# Reading an antibody interface on a Fis-like protein

The target is a putative Fis-like DNA-binding protein from Gammaproteobacteria: MSPTLNRSQQETQLEPLGHGTLRDHVDRALANYFAHLDGHPVDNVYELVLSEIEPPLLERVLKFTNRNQTKASAILGLNRGTLRKKLKMYGLLT

The starting binder is an antibody Fv: VH: QVQLVQSGAEVKKPGASVKVSCKAFGYTFLRNLYHWVRQAPGQGLEWVGWIYPSRGRTNYAQKFQGRVTMTRDTSISTAYMELSRLRSDDTAVYYCARLRIDTEENIIWGQGTMVTVSS VL: DIQMTQSPSSVSASVGDRVTIACRASESIDDELNWYQQRPGKAPQLLIYAASNLESGVPSRFSGSGSGTDFTLTINSLQPEDFATYYCQQLDKSPYTFGGGTKLEIK

Computed backbone of the complex, before any changes:
């Protein structure tokens, strides 16, 4: 049974959709990843996780700002140059 | 100490291929972009392309599309650039350079690799 | 491709002089411009990123300005170690082209 956040907490946190929080989904995905290695070596998991979550984060904020990169960088708390490097290397810069 | 160490000088005949390596020391290999830049003797700098090692995503200058392949081996923190169907005007020093993706830039350059193409 | 035009191609100057190097892009690149110094036989080194930001460890006599298509690197009070070749590079759109370079020579 998952605990239910009270309403004041919901105003300052990511609102869960469906089963569990973002934290819960990352935990389950990693548990499944480690359980199904099939003898493959494990390294670079930090990058693996970031490369899965950063693209949807960036795309949703870009959509929210109607692709205004200056506004998006302010919302993300990233320097504009840093945002643009991430967009370029993820193939999200149009 | 943070540095990029490139493979040694190469002499090739026209039509051959060359593969230059760039090994990263003293920092995490993956959260960086690796650019390749060349400089013909007595000439300016020319951008060849970049690789993002995590998934091997690349971007090449159109001039080199079809002749250049950039790869990496994450287990040894090494980026590679292979240039095929060499011709004499590919004679140049080939540099790799690292750009961080998570912060404002502090670019680190390799020492360069001289590639000489002569018949 | 975005074409980067540097001027002058060379300049002779004395220690203590002020030197200005220009770089022009064939289309707007906003502030996506880097300046590099290259001493003979050495790899390039970053001086300025995003048109006007001084890289860590670079002396304050170097400064950059401009946005859009017209950019300037200024060196105040030249020192002996500043005699080198200087390049601009745009990072707005691939291919990330360099200017032709400006060779700064001692008079």
């Amino acid at each position: 049974m998952s605990p239910t956040l009270n309403r004041s907490q919901q105003e300052t946190q990511l609102e869960p959709l469906g089963h569990g929080t973002l934290r819960d989904h990352v935990d389950r995905a990693l548990a499944n990843y480690f359980a199904h290695l099939d003898g493959h070596p494990v390294d670079n998991v930090y990058e693996l996780v970031l490369s899965e979550i950063e693209p949807p984060l960036l795309e949703r904020v870009l959509k929210f700002t109607n692709r205004n990169q200056t506004k998006a960088s302010a919302i993300l708390g990233l320097n504009r140059g840093t945002l643009r490097k991430k967009l370029k290397m993820y193939g999200l810069l149009t | 100490q943070v540095q990029l160490v490139q493979s040694g000088a190469e002499v090739k005949k026209p039509g051959a291929s060359v593969k230059v390596s760039c090994k990263a020391f003293g920092y995490t290999f993956l959260r960086n972009l690796y650019h390749w830049v060349r400089q013909a003797p007595g000439q300016g700098l020319e951008w060849v392309g970049w690789i993002y090692p995590s998934r091997g995503r690349t971007n090449y200058a159109q001039k080199f599309q079809g002749r250049v392949t950039m790869t990496r081996d994450t287990s040894i923190s090494t980026a590679y650039m292979e240039l095929s169907r060499l011709r004499s005007d590919d004679t140049a020093v080939y540099y790799c350079a690292r750009l961080r993706i998570d912060t404002e830039e502090n670019i680190i350059w390799g020492q360069g690799t001289m590639v000489t193409v002569s018949s | 491709d975005i074409q980067m035009t540097q001027s002058p191609s060379s300049v002779s100057a004395s220690v203590g002089d002020r030197v200005t190097i220009a770089c022009r892009a064939s289309e707007s690149i906003d502030d996506e411009l880097n300046w590099y110094q290259q001493r003979p036989g050495k790899a390039p080194q970053l001086l300025i990123y995003a048109a006007s930001n001084l890289e860590s460890g670079v002396p304050s006599r170097f400064s950059g300005s401009g946005s859009g298509t017209d950019f300037t690197l200024t060196i105040n009070s030249l020192q002996p170690e500043d005699f080198a070749t200087y390049y601009c590079q745009q990072l707005d759109k691939s291919p990330y082209t360099f200017g032709g370079g400006t060779k700064l020579e001692i008079k």

The site is mostly helical. Acidic E47 and E54 lie to one side, M89 and Y90 offer a hydrophobic patch, and R80, R84, K85, K86 and K88 form a basic stretch. Target residues have no prefix, while the binder's carry H: or L: for the heavy or light chain, numbered sequentially along each chain.

All structures and binding outcomes here are computed, not measured. Each variant is made from the running best, initially the starting design.

## The heavy-chain loops around E47 and Y90

What does H:Y52L/H:S54I/H:E105D do? H:Y52 and H:S54 hydrogen-bond to E47, H:Y52 also rests against M89, and H:E105 forms a salt bridge with K85. The variant ranks far worse and has no reliable pose. Leucine and isoleucine side chains cannot hydrogen-bond, so E47 may be left without partners.

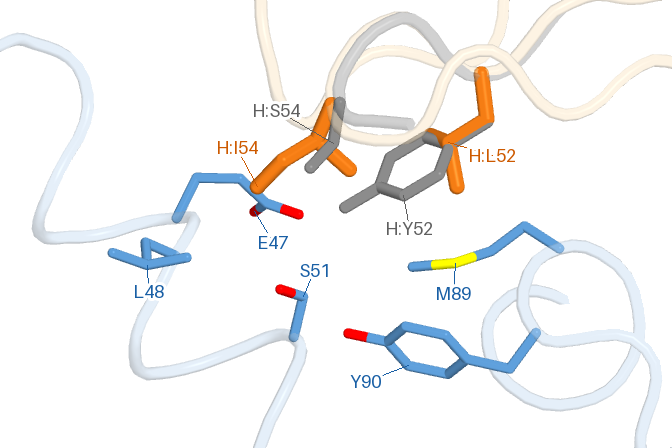
H:Y52L/H:S54I overlaid on the earlier pose near E47 and M89, with old side chains gray, new ones orange and target residues blue. The close-ups each come from a single predicted structure, whose polar contacts are dashed; the description keeps to bonds found in a majority of the models.

How about H:R31H/L:E32D? H:R31 pairs with E47 and E54, while L:E32 pairs with R80, R84 and K88. This comes out far behind in the prediction, its placement uncertain. Histidine is mostly neutral and aspartate is shorter than glutamate, so either mutation could break salt bridges.

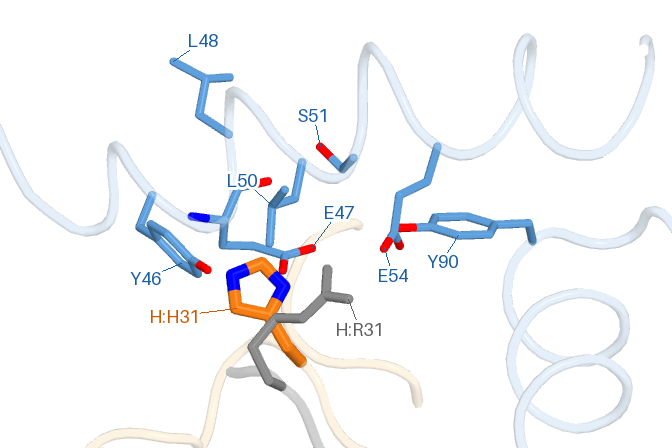
H:R31H on the earlier pose, beside E47, L50 and E54.

Where does H:R57W/L:D92K land? H:R57 hydrogen-bonds to the M89 backbone and lies against Y90, and L:D92 pairs with R84. A much weaker binder is expected, with no dependable structure. Lysine probably repels R84, though the bulky tryptophan may also interfere.

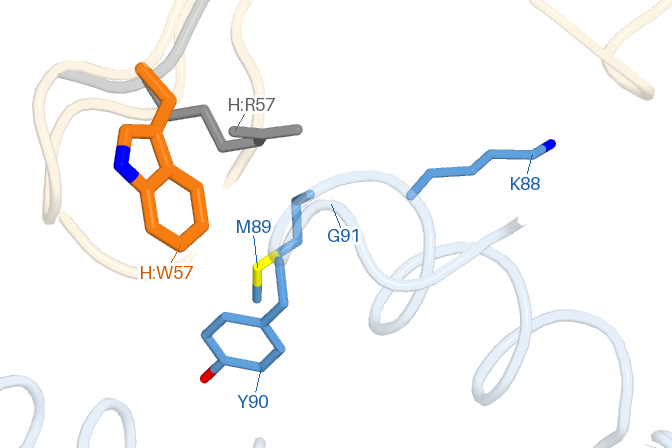
H:R57W superimposed on the earlier pose near M89 and Y90.

## The edges of the site, from T82 to S51

What follows from H:R57K/H:E104D/H:E105D, which preserves every charge? H:R57 meets M89 and Y90, H:E104 hydrogen-bonds to N79, and H:E105 pairs with K85. The variant ranks better and becomes the running best.

H:D104 sits against G81, hydrogen-bonds to the side chain and backbone of T82, and takes over the K85 salt bridge as H:D105 disengages. H:K57 touches M89, and L:D31 loses its bridge to R80. The shorter acid at H:104 plausibly suits the start of this helix, but no mutation is tested alone.

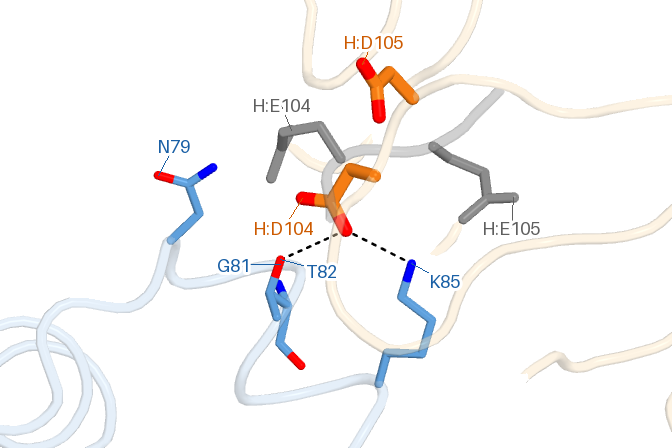
H:E104D/H:E105D with N79, G81, T82 and K85.

How does H:R31H/H:Y52L/H:R100N compare? H:R31 pairs with E47 and E54, H:Y52 contacts E47, M89 and Y90, and the H:R100 backbone hydrogen-bonds to K85. It falls far behind in the prediction and cannot be placed confidently. Weakening the polar contacts around E47 is a likely cause.

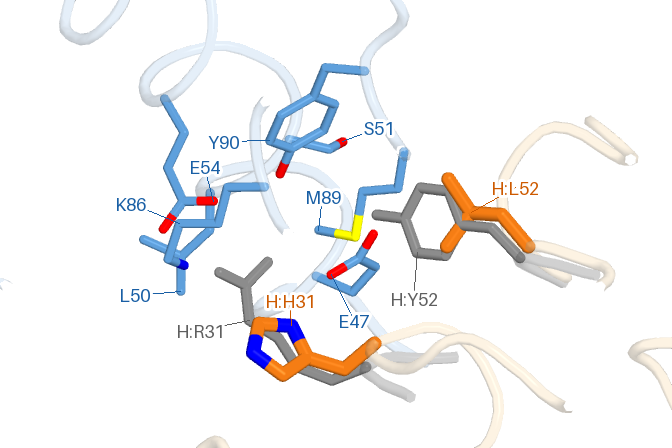
H:R31H/H:Y52L on the earlier pose, among E47, E54 and M89.

What would you expect of H:S54K/L:D30E? H:S54 hydrogen-bonds to E47, and L:D30 pairs with R80. The ranking is far worse, with no trustworthy pose. Both new charges complement their neighbors, but the longer side chains may not fit.

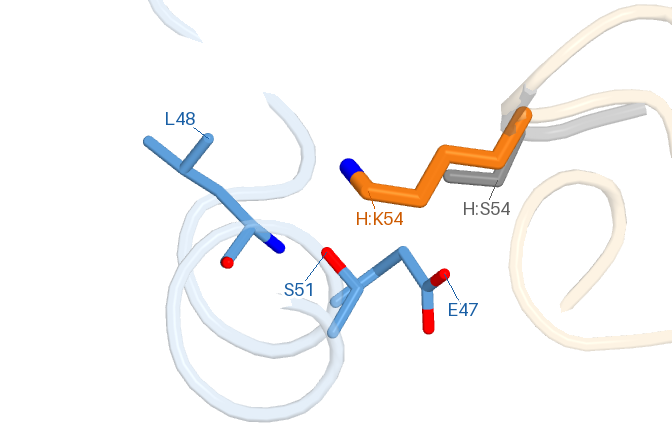
H:S54K overlaid on the earlier pose near E47, L48 and S51.

And H:Y52L/H:R55L/H:R100D? H:Y52 hydrogen-bonds to E47, H:R55 to S51, and the H:R100 backbone to K85. This variant ranks worse. H:L52 touches M89 and H:L55 touches Y90, probably too little compensation for the lost hydrogen bonds. H:D100 keeps the backbone bond, while H:D104 loses its bridge to K85. Since a pose survives here, H:Y52L need not abolish one.

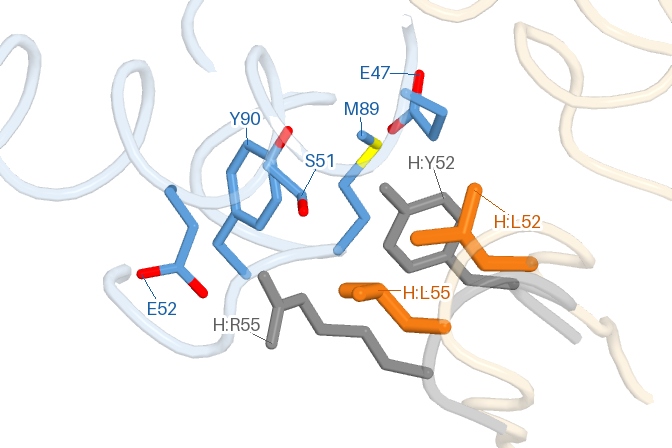
H:Y52L/H:R55L with E47, S51, M89 and Y90.

What happens with H:R31W/H:R55Y/L:Y96E? H:R31 pairs with E47 and E54, while H:R55 and L:Y96 hydrogen-bond to S51 and K88, respectively. Binding is expected to be much weaker, and the pose is unresolved. Tryptophan cannot replace arginine's charge, which may outweigh any attraction between the new glutamate and K88.

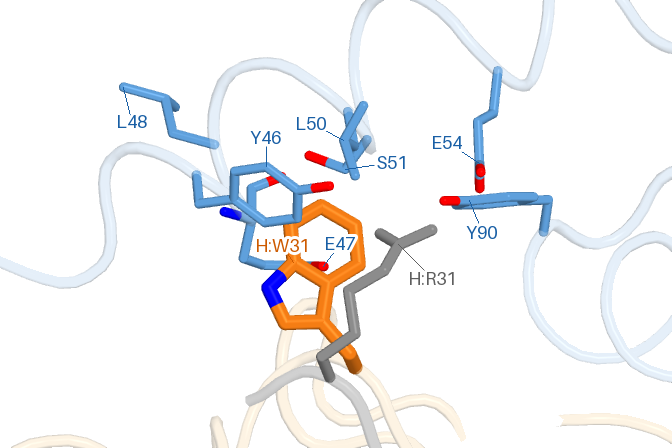
H:R31W on the earlier pose, near Y46, E47 and E54.

## The third heavy-chain loop and the K85 helix

How does H:L99D/H:R100P fare? H:L99 has no consistent target contact, and H:R100 reaches K85 through its backbone. The variant comes out ahead in the prediction, and both mutations carry forward.

H:D99 now forms a salt bridge with K85, replacing that of H:D104. H:P100 retains the backbone bond, and H:I101 gains contact with K85. The acid may be well placed, and proline may steady the loop while removing a positive charge near a basic surface.

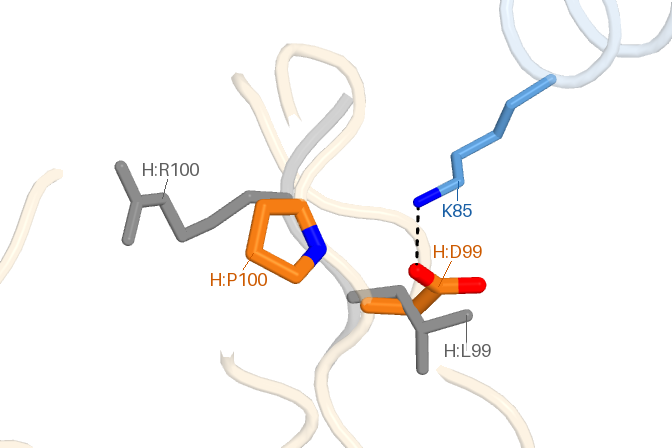
H:L99D/H:R100P beside K85.

What of H:I101P/L:N53S/L:L91Y? H:I101 lies against K85, K86 and M89, L:N53 makes no lasting contact, and the L:L91 backbone hydrogen-bonds to K88. A weaker binder is expected. H:P101 touches only M89, L:S53 stays unengaged, and L:Y91 keeps the backbone bond. Reduced packing at H:101 seems the likeliest cost.

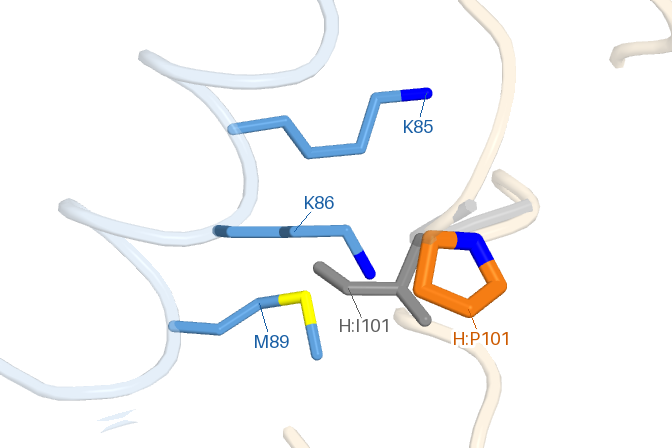
H:I101P with K85, K86 and M89.

Where does H:I101P/H:T103D rank? H:I101 covers that same patch, and the H:T103 backbone hydrogen-bonds to K85. It ranks far worse, with no credible pose. The previous variant holds a pose with this proline, so H:T103D or the combination may disturb the loop further.

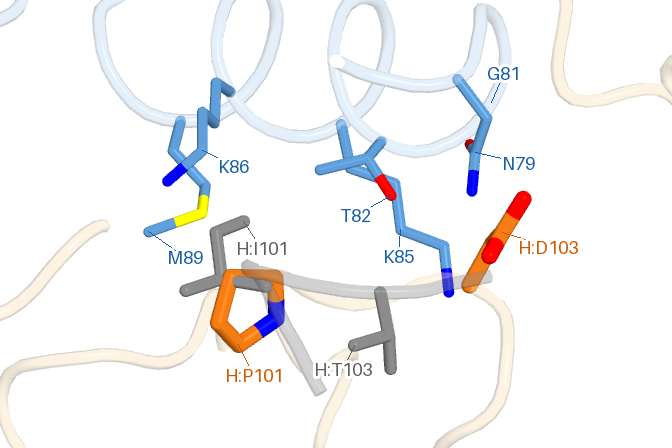
H:I101P/H:T103D near T82, K85, K86 and M89.

What does H:R31A/H:D99E bring? H:R31 pairs with E47 and E54 and touches L50, while H:D99 pairs with K85. The prediction puts it far behind and settles on no arrangement. Alanine gives up both charge and reach, a likely cost, and glutamate may fit K85 less well.

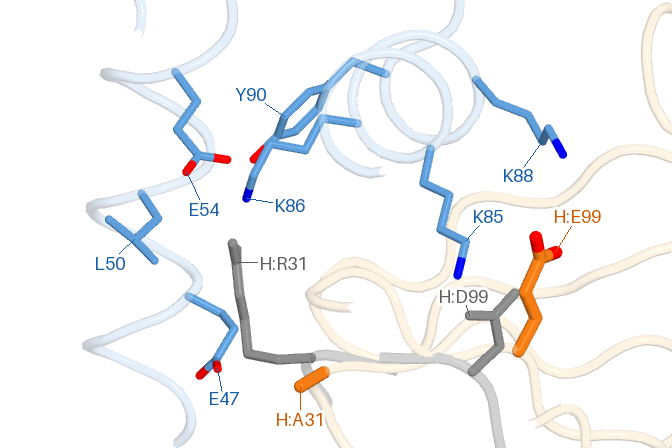
H:R31A/H:D99E with E47, L50, E54 and K85.

And H:T103P/L:Y96L? The H:T103 backbone bonds to K85, and L:Y96 now only grazes K88. This is expected to be a far weaker binder, its position unclear. Proline may bend the loop away from K85, or the tyrosine may have a structural role that its target contacts do not reveal.

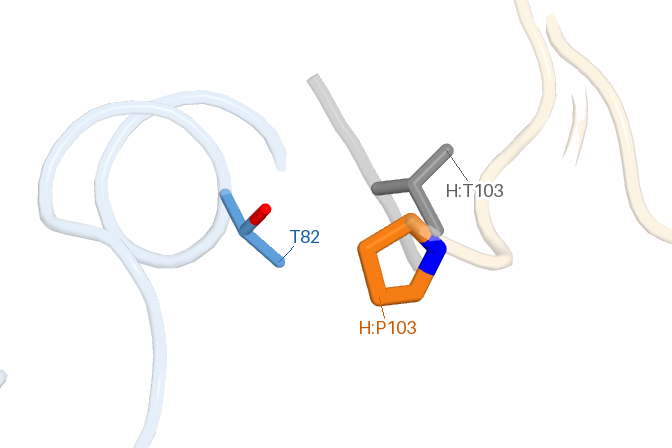
H:T103P superimposed on the earlier pose beside T82.

How does H:I101F/L:D30Q turn out? H:I101 rests on K85, K86 and M89, and L:D30 forms a salt bridge with R80. The variant ranks better and becomes the running best.

H:F101 keeps those contacts and also reaches Y90, while L:Q30 trades the salt bridge for a hydrogen bond to R80. The ring plausibly covers the hydrophobic patch more fully, although either mutation could supply the gain.

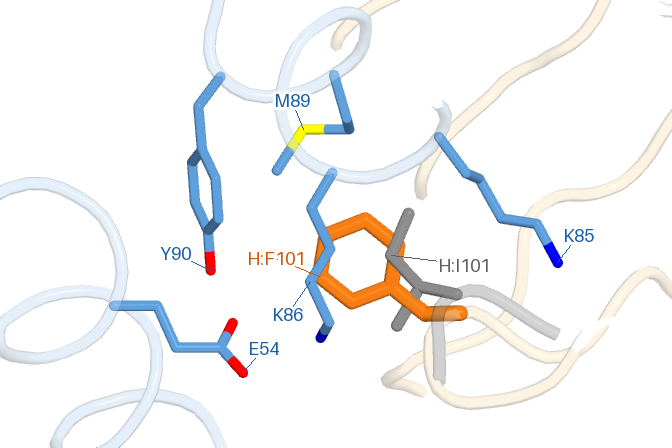
H:I101F among K85, K86, M89 and Y90.

What comes of H:R31H/H:F101P? H:R31 pairs with E47 and E54 and touches Y46 and L50, while H:F101 spans K85, K86, M89 and Y90. It comes out far behind in the prediction, without a reliable pose. The mutations probably sacrifice salt bridges and hydrophobic packing together.

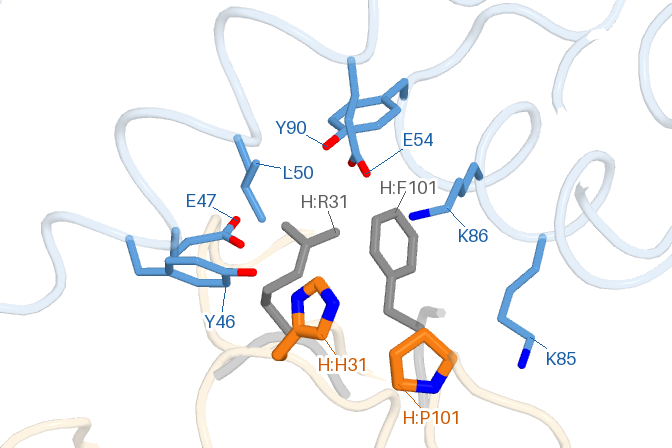
H:R31H/H:F101P on the earlier pose, near E47, E54, K86 and Y90.

## The whole interface

The best design overall carries H:R57K/H:L99D/H:R100P/H:I101F/H:E104D/H:E105D/L:D30Q and ranks far better than the start: VH: QVQLVQSGAEVKKPGASVKVSCKAFGYTFLRNLYHWVRQAPGQGLEWVGWIYPSRGKTNYAQKFQGRVTMTRDTSISTAYMELSRLRSDDTAVYYCARDPFDTDDNIIWGQGTMVTVSS VL: DIQMTQSPSSVSASVGDRVTIACRASESIQDELNWYQQRPGKAPQLLIYAASNLESGVPSRFSGSGSGTDFTLTINSLQPEDFATYYCQQLDKSPYTFGGGTKLEIK

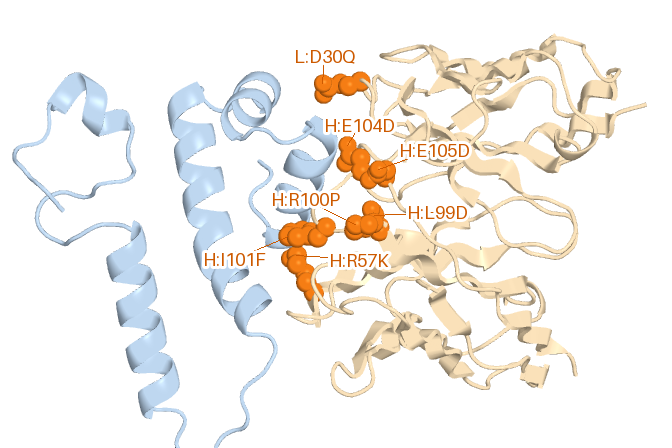
The final complex, with the target pale blue, the binder pale orange and side chains that differ from the start as orange spheres.

On the acidic side, the predictions favor arginine at H:31, reaching E47 and E54, with hydrogen-bond donors H:Y52 and H:S54 at E47 and H:R55 at S51. Every variant replacing H:R31 ranks far worse, though each carries other mutations too.

Along the K85 helix, they favor short acids at H:99, facing K85, and H:104, facing T82, with an aromatic ring at H:101 over M89 and Y90. H:P100 and H:T103 hold K85 through their backbones, and H:D102 pairs with K86. The light chain meets R80, R84 and K88 with acids, notably L:E32 and L:D92, while neutral glutamine is accommodated at L:30.

The predictions disfavor variants that replace the polar partners of E47 with hydrophobic residues, enlarge H:S54, put a positive charge opposite R84, or place proline at H:101 or H:103. Because the mutations always come in groups, each of these preferences remains an inference.